The target is a phosphopantetheine-binding protein from Comamonadaceae.

Target sequence: MPSTTFQTIARIAEEEHRCDPALLKPEVPLADLGLDSLALMEFIFSVEDALKLRLPEERLDPREAGITLGDLCAAIDAHMAQQQGAGTASATPAHA

Starting antibody Fv, numbered sequentially along each chain: VH: QVQLVQSGAEVKKPGSSVKVSCKASGYTYGSNVIHWVRQAPGQGLEWMGIIFIKEGTTYYNQRFKGRVTITADESTSTAYMELSSLRSEDTAVYYCARLDFDYETPAYWGQGTLVTVSS VL: DIVMTQTPLSLSVTPGQPASISCRSSQSLLKGSGTNRLHWYLQKPGQSPQLLIYKASNRASGVPDRFSGSGSGTDFTLKISRVEAEDVGVYYCMQSFQYPYTFGQGTKLEIK

A model of the two together, with the target as the first chain:
Amino acid sequence: MPSTTFQTIARIAEEEHRCDPALLKPEVPLADLGLDSLALMEFIFSVEDALKLRLPEERLDPREAGITLGDLCAAIDAHMAQQQGAGTASATPAHA
Amino acid sequence: QVQLVQSGAEVKKPGSSVKVSCKASGYTYGSNVIHWVRQAPGQGLEWMGIIFIKEGTTYYNQRFKGRVTITADESTSTAYMELSSLRSEDTAVYYCARLDFDYETPAYWGQGTLVTVSS
Amino acid sequence: DIVMTQTPLSLSVTPGQPASISCRSSQSLLKGSGTNRLHWYLQKPGQSPQLLIYKASNRASGVPDRFSGSGSGTDFTLKISRVEAEDVGVYYCMQSFQYPYTFGQGTKLEIK
């Protein structure tokens, strides 16, 4: 089963942007979704809003050639893991 | 700091065209997305269109029916708005505004350019 | 086009008193992502518009906490808990749900 992150990305692409469901696979480049640059920007906003996070622009430029839906998903998952790791380090629990 | 500096006020005759420039300066992440908004004297704000400078992608308010053309020069971070077939009703202050990617709405506004259309 | 209707169109407020401005849209501004694409701007006399509230309820940087936004779908409210002299100007709601983006008619706030 696709990850919760990927399911959210795919839902937004189909529901808000009318992307062909057959194109909603991890290997598909963002450039192949049929979205112009303004539509792609709005897609990224919706993904960030739905997942309640803000991606650092320097970590992923979704308008670059070759970046796939899977790459976007991986960048989001990495960002979320980095936030959890930082929070864990800051709240170091006492050891027995 | 992001600053948007617009070209100076213009006085135009009916039937002519005007081209207003908007130069973005200061660092903001990657791409400049510029909106154009006008305000007739004593009136509210009216959205005219949008451009993604890097790609040149535009959308226009259909009220202007092809009289507005928005262009950009990425190398100078400058957007242009040209309004043709001017009428007295086009007398207004014309604003450019830059999208903030965190707020997802125009957040940085130019100083405005007064265009007066009179015989 | 989405019609944005503000009420009232004019307010006269004693300093220190609250103010409330309503914005109603002709269709829902709530995206499937859970975000309302509704924003509030203030245009002070002789100035360009400035962003106050984005996505219905979030204050832009530097905006005093006496400003708050609320609402969802078609009905939105901007509140000023204690009006100050510097708050005079015209308040606009704007939708960014779909093109063309549209503004409300504006609400002029004056000090009594």

All structures and binding outcomes here were predicted by computation, and none was measured.

## Design 1: light G32I

Light G32, in CDR-L1, met the target only through a backbone hydrogen bond to the helical residue E16. The binder bearing G32I was predicted to engage the target more tightly than the starting design, and it became the parent. Isoleucine kept the hydrogen bond and lay against target R11, I12, E15 and E16. Replacing glycine probably helped by covering some of this helix or by restraining the loop.

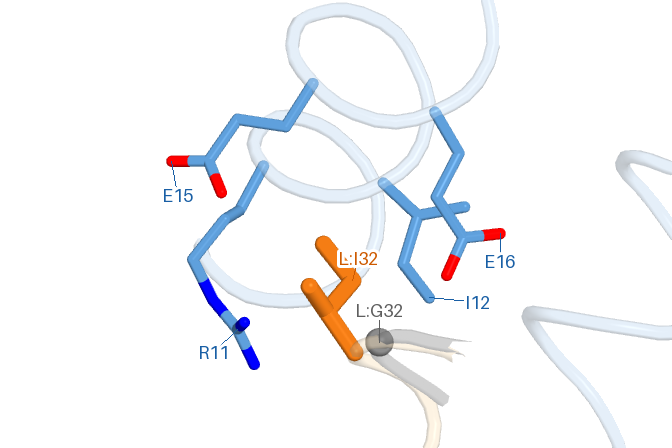
Light G32I beside target R11, I12, E15 and E16, with the old residue in gray, the new one in orange and the target's residues in blue. Throughout, dashed lines are the polar contacts of just the one model drawn; the description keeps to bonds found in a majority of the models.

## Design 2: heavy S31W + heavy F101R

Heavy S31, in CDR-H1, had no steady contact, while heavy F101, in CDR-H3, rested on target M41 and F45. Introduced into the parent, the pair produced a gain in predicted binding and was carried forward. Tryptophan covered target M41, I44 and F45, a hydrophobic patch on a helix. Arginine still touched F45 and formed a salt bridge with target E48, although it came near the positive target R54. Either the nonpolar burial or the charge pairing could have helped, and the gain cannot be assigned to one mutation.

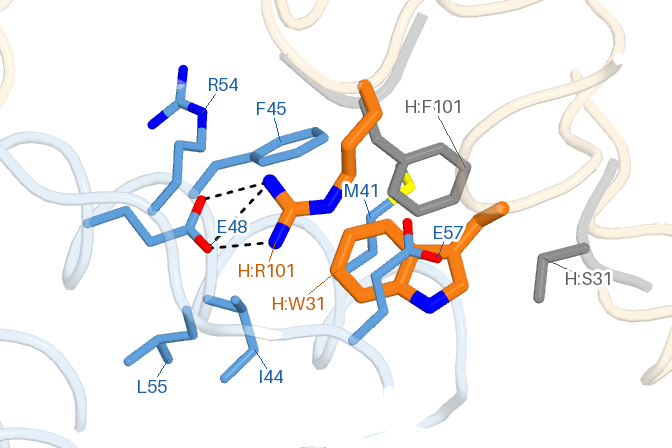
Heavy S31W + heavy F101R with target M41, I44, F45, E48 and R54.

## Design 3: heavy W31V

Heavy W31 spanned target M41, I44 and F45. By prediction, the W31V variant bound about as strongly as the parent, so tryptophan stayed. Valine reached only M41 of that patch but made a backbone hydrogen bond to target E57, and heavy R101 bonded to the backbone of target L55. These polar contacts may have offset the lost surface, or the large ring may have been dispensable.

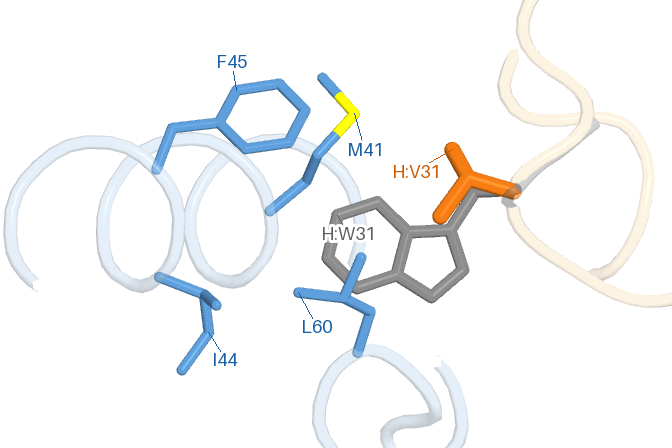
Heavy W31V with target M41, I44, F45 and L60.

## Design 4: heavy G30Q

Heavy G30, in CDR-H1, made a backbone hydrogen bond to target E57. G30Q matched the parent in computed binding and was not kept. Glutamine preserved that bond, which presumably needed no particular side chain. New contacts elsewhere, including a salt bridge from heavy K54 to target D61, brought no evident benefit.

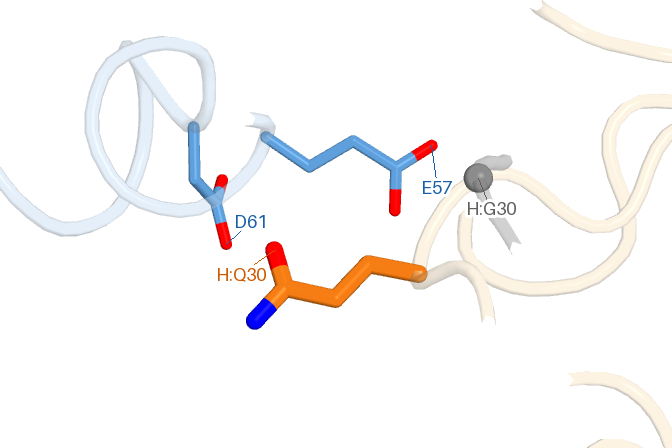
Heavy G30Q near target E57 and D61, with the old binder superimposed on the new pose.

## Design 5: heavy E104K

Heavy E104, in CDR-H3, touched target F45 and paired with target R54, but sat close to the acidic target E48 and D49. Under E104K, predicted binding was essentially unaffected, and the parent stood. Lysine formed salt bridges with E48 and D49, stayed against F45 and hydrogen-bonded to its backbone. The charge reversal looked attractive, but it gave up the R54 pairing, and salt bridges often barely repay the cost of removing water from their charges.

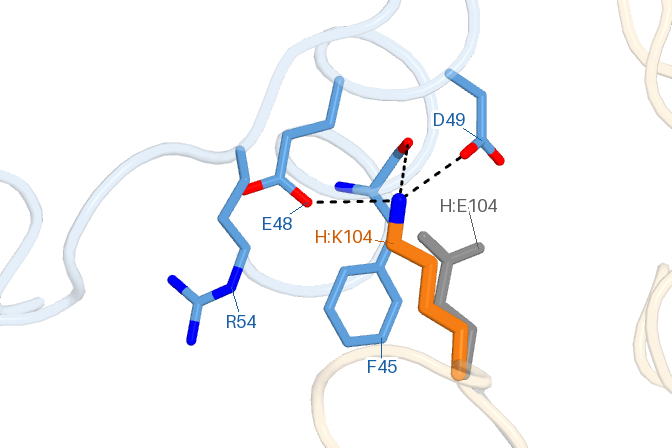
Heavy E104K among target F45, E48, D49 and R54.

## Design 6: heavy Y108A + light K31R

Heavy Y108, in CDR-H3, had no consistent contact with the target, and light K31, in CDR-L1, leaned on target E16. Set against the parent, the double variant was indistinguishable in predicted binding and was dropped. Alanine likewise made no steady contact, while arginine added a salt bridge to E16 and a hydrogen bond to target S46. The contacts do not explain why these additions yielded nothing.

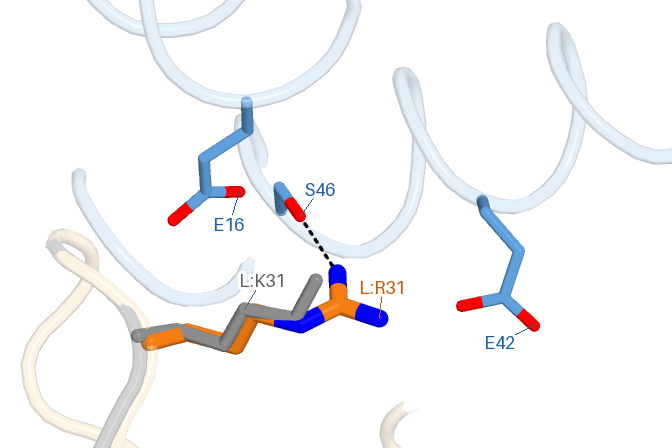
Light K31R with target E16, E42 and S46.

## Design 7: heavy F52D

Heavy F52, in CDR-H2, lay against target S37, L38, M41 and R63. The binder carrying F52D was predicted to hold the target more tightly than the parent did, and took its place. Aspartate kept the L38 contact and hydrogen-bonded to S37, while heavy W31 traded target I44 for target L40. S37 lies at the start of a helix, where an acidic hydrogen-bond acceptor is often favorable, which may explain why a small polar group outdid the ring.

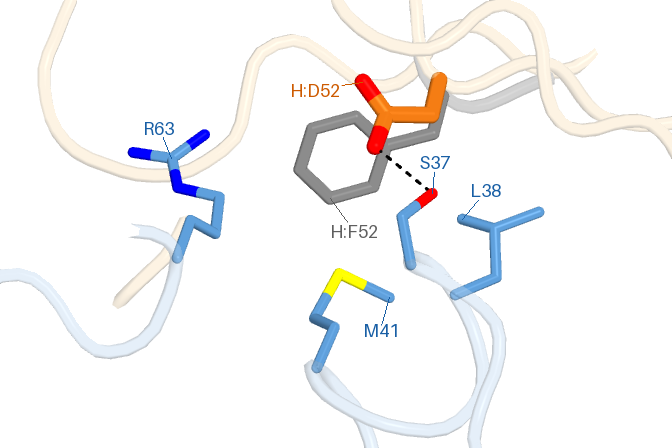
Heavy F52D with target S37, L38, M41 and R63.

## Design 8: heavy Y59K

Heavy Y59, in CDR-H2, hydrogen-bonded to target D36 and touched both it and target L38. In the new parent, Y59K produced no net change in modelled binding, and tyrosine was retained. Lysine made a salt bridge to D36 and still reached L38. Both residues apparently supplied a donor for the carboxylate and some nonpolar surface for the leucine.

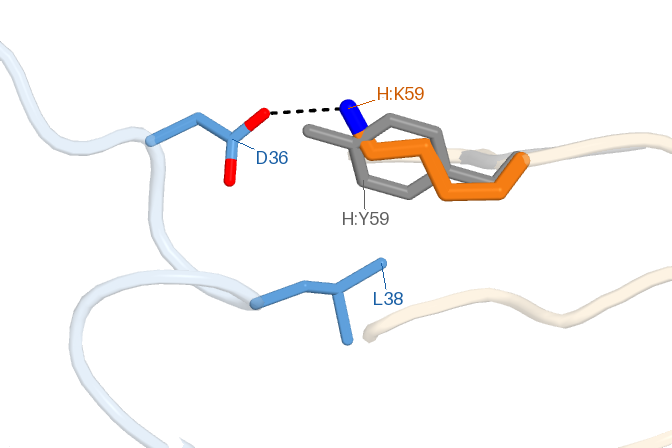
Heavy Y59K beside target D36 and L38.

## Design 9: light S33D

Light S33, in CDR-L1, made a backbone hydrogen bond to target E16 and sat against target S46 and A50. The S33D variant was expected to bind about as strongly as the parent and was not adopted. Aspartate hydrogen-bonded to S46 but brought its charge near target E16 and D49. The backbone bond to E16 disappeared, as did the hydrogen bond from light T35 to D49, so gains and losses plausibly cancelled.

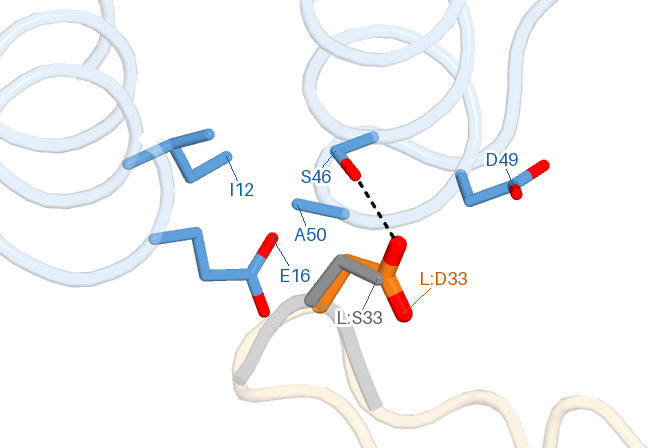
Light S33D with target E16, S46, D49 and A50.

## Design 10: heavy W31F + light I32A

Heavy W31 now covered target L40, M41, F45 and R63, and light I32 touched target E15 and E16, with a backbone bond to the latter. The pair came out level with the parent in predicted binding and was set aside. Phenylalanine kept all but the L40 contact. Alanine retained isoleucine's contacts and added a backbone hydrogen bond to target R11. The smaller side chains seemed able to do most of the same work.

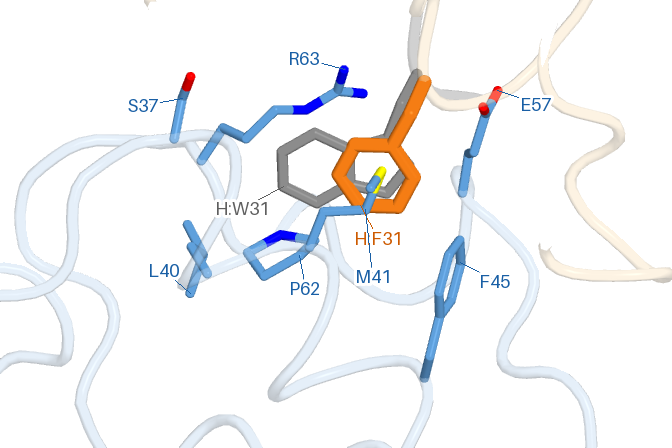
Heavy W31F with target L40, M41, F45 and R63.

## Design 11: heavy E104Q + light I32A

Heavy E104 lay against target F45 and R54, near target E48 and D49, while light I32 rested on target E15 and E16. With both mutations, computed binding stayed about the same, and the parent remained. Glutamine exchanged the R54 salt bridge and the acidic repulsion for a hydrogen bond to D49, possibly an even trade. Alanine lost the E15 contact this time but again made backbone bonds to target R11 and E16.

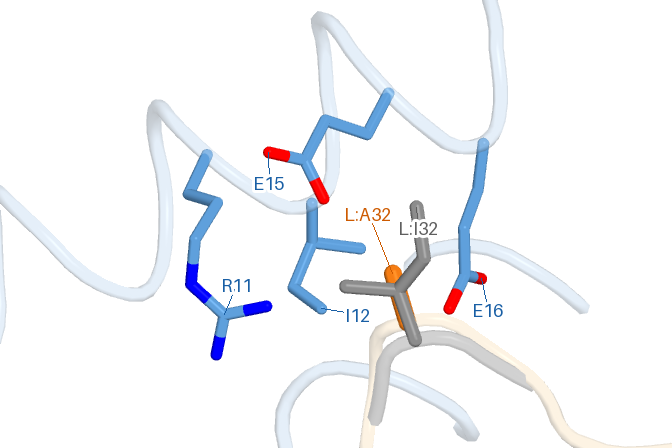
Light I32A with target R11, I12, E15 and E16.

## Design 12: light I32P

Light I32 contacted target E15 and E16 and held a backbone hydrogen bond to E16. Compared with the parent, I32P was indistinguishable in predicted binding, so isoleucine stayed. Proline, which has no amide hydrogen, lost that bond but made one to target R11 and still touched both glutamates. Together with the alanine variants, this suggested that replacing glycine mattered more than isoleucine's bulk.

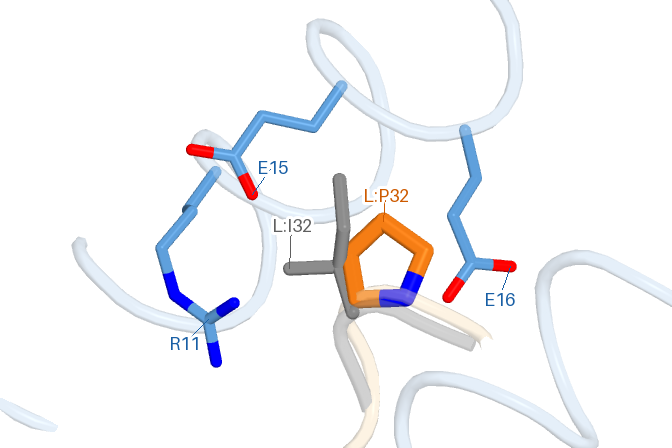
Light I32P beside target R11, E15 and E16.

## Design 13: heavy I50L + light Y101K

Heavy I50, in CDR-H2, contacted target L38, and light Y101, in CDR-L3, only grazed target E42. The binder bearing both mutations was predicted to engage the target as tightly as the parent, which was kept. Leucine preserved the L38 contact, and lysine remained marginal to E42 despite its complementary charge. Heavy G30 lost its bond to target E57 and heavy E104 its salt bridge to target R54, suggesting that neither was critical.

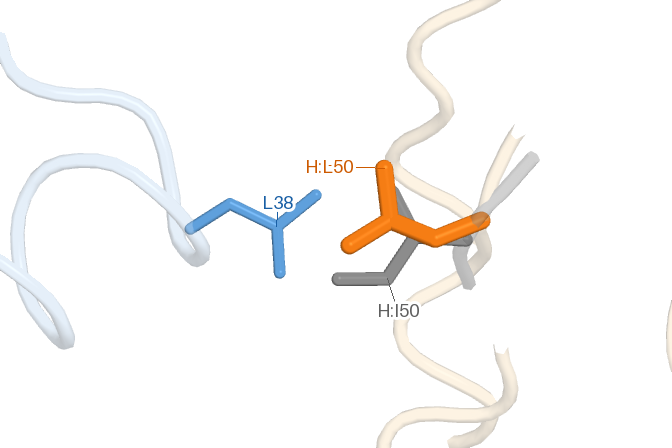
Heavy I50L against target L38.

## Design 14: heavy D102S

In this parent, heavy D102 in CDR-H3 met target R54 through a backbone hydrogen bond. Introducing D102S made no net difference to predicted binding, and it was not carried forward. Serine only brushed R54, so the original contact probably contributed little.

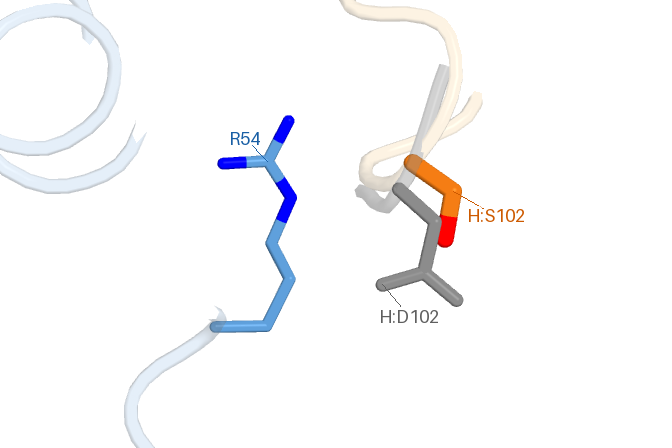
Heavy D102S beside target R54.

## Design 15: light Y99I

Light Y99, in CDR-L3, made only glancing contact with target L38. The Y99I variant was modelled as binding about as strongly as the parent and was left behind. Isoleucine had no steady contact, and heavy G30 again lost its bond to target E57. Light position 99 was probably too peripheral for this swap to matter.

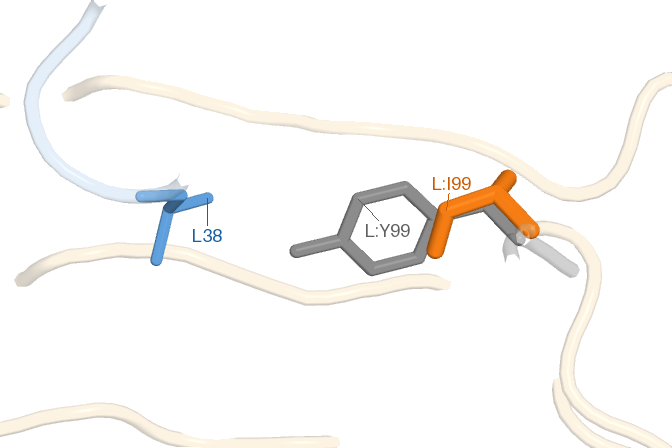
Light Y99I near target L38.

## Design 16: heavy R101N

Heavy R101 lay on target F45 and formed salt bridges with target E48 and E57, close to the like charge of target R54. R101N matched the parent in predicted binding, and arginine was retained. Asparagine scarcely reached F45 and R54, while heavy W31 regained target I44. That contact and relief from repulsion may have compensated, or the salt bridges were worth less than they appeared.

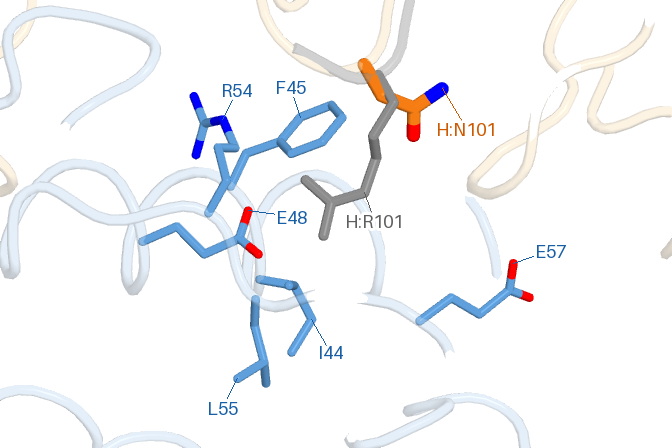
Heavy R101N with target I44, F45, E48, R54 and E57.

## The best design and what the target wants

The best design was design 7, carrying light G32I + heavy S31W + heavy F52D + heavy F101R. It was predicted to bind far better than the start, with a confidently modelled interface.

Its sequence: VH: QVQLVQSGAEVKKPGSSVKVSCKASGYTYGWNVIHWVRQAPGQGLEWMGIIDIKEGTTYYNQRFKGRVTITADESTSTAYMELSSLRSEDTAVYYCARLDRDYETPAYWGQGTLVTVSS VL: DIVMTQTPLSLSVTPGQPASISCRSSQSLLKISGTNRLHWYLQKPGQSPQLLIYKASNRASGVPDRFSGSGSGTDFTLKISRVEAEDVGVYYCMQSFQYPYTFGQGTKLEIK

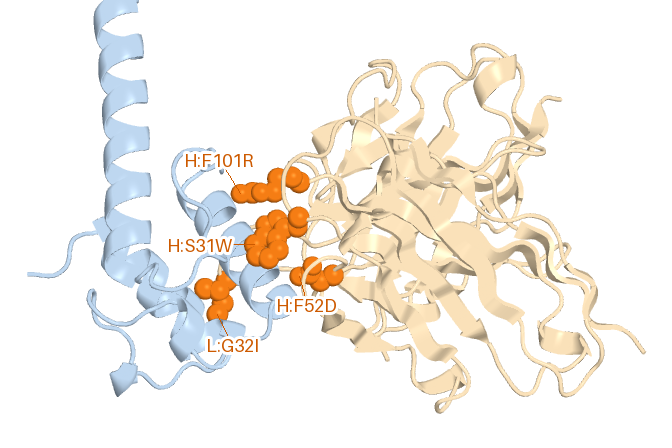
The whole final complex, with the target in pale blue, the binder in pale orange and the side chains that differ from the start as orange spheres.

The predictions favor a binder that covers the hydrophobic helical surface of target L38, L40, M41 and F45 and meets its rim with polar groups. Heavy V33, I50 and Y59 surrounded L38, while heavy W31 and L99 covered M41 and F45. Heavy 31 appears to suit a nonpolar residue, though it need not be tryptophan. At heavy 52, beside target S37, the predictions prefer aspartate to phenylalanine, and at heavy 59 either tyrosine or lysine can serve target D36.

At light 32 they favor replacing glycine against target E15 and E16: isoleucine and proline did equally well, as did alanine in paired mutations. Light R37 and K55 supplied positive partners for target E42 and D49, although neither was varied.

The choices to avoid are thus glycine at light 32, phenylalanine at heavy 52, and the combination of serine at heavy 31 with phenylalanine at heavy 101. Beyond that, the predictions give little reason to chase salt bridges, since adding or removing them at heavy 59, 101 and 104 left computed binding about where it was.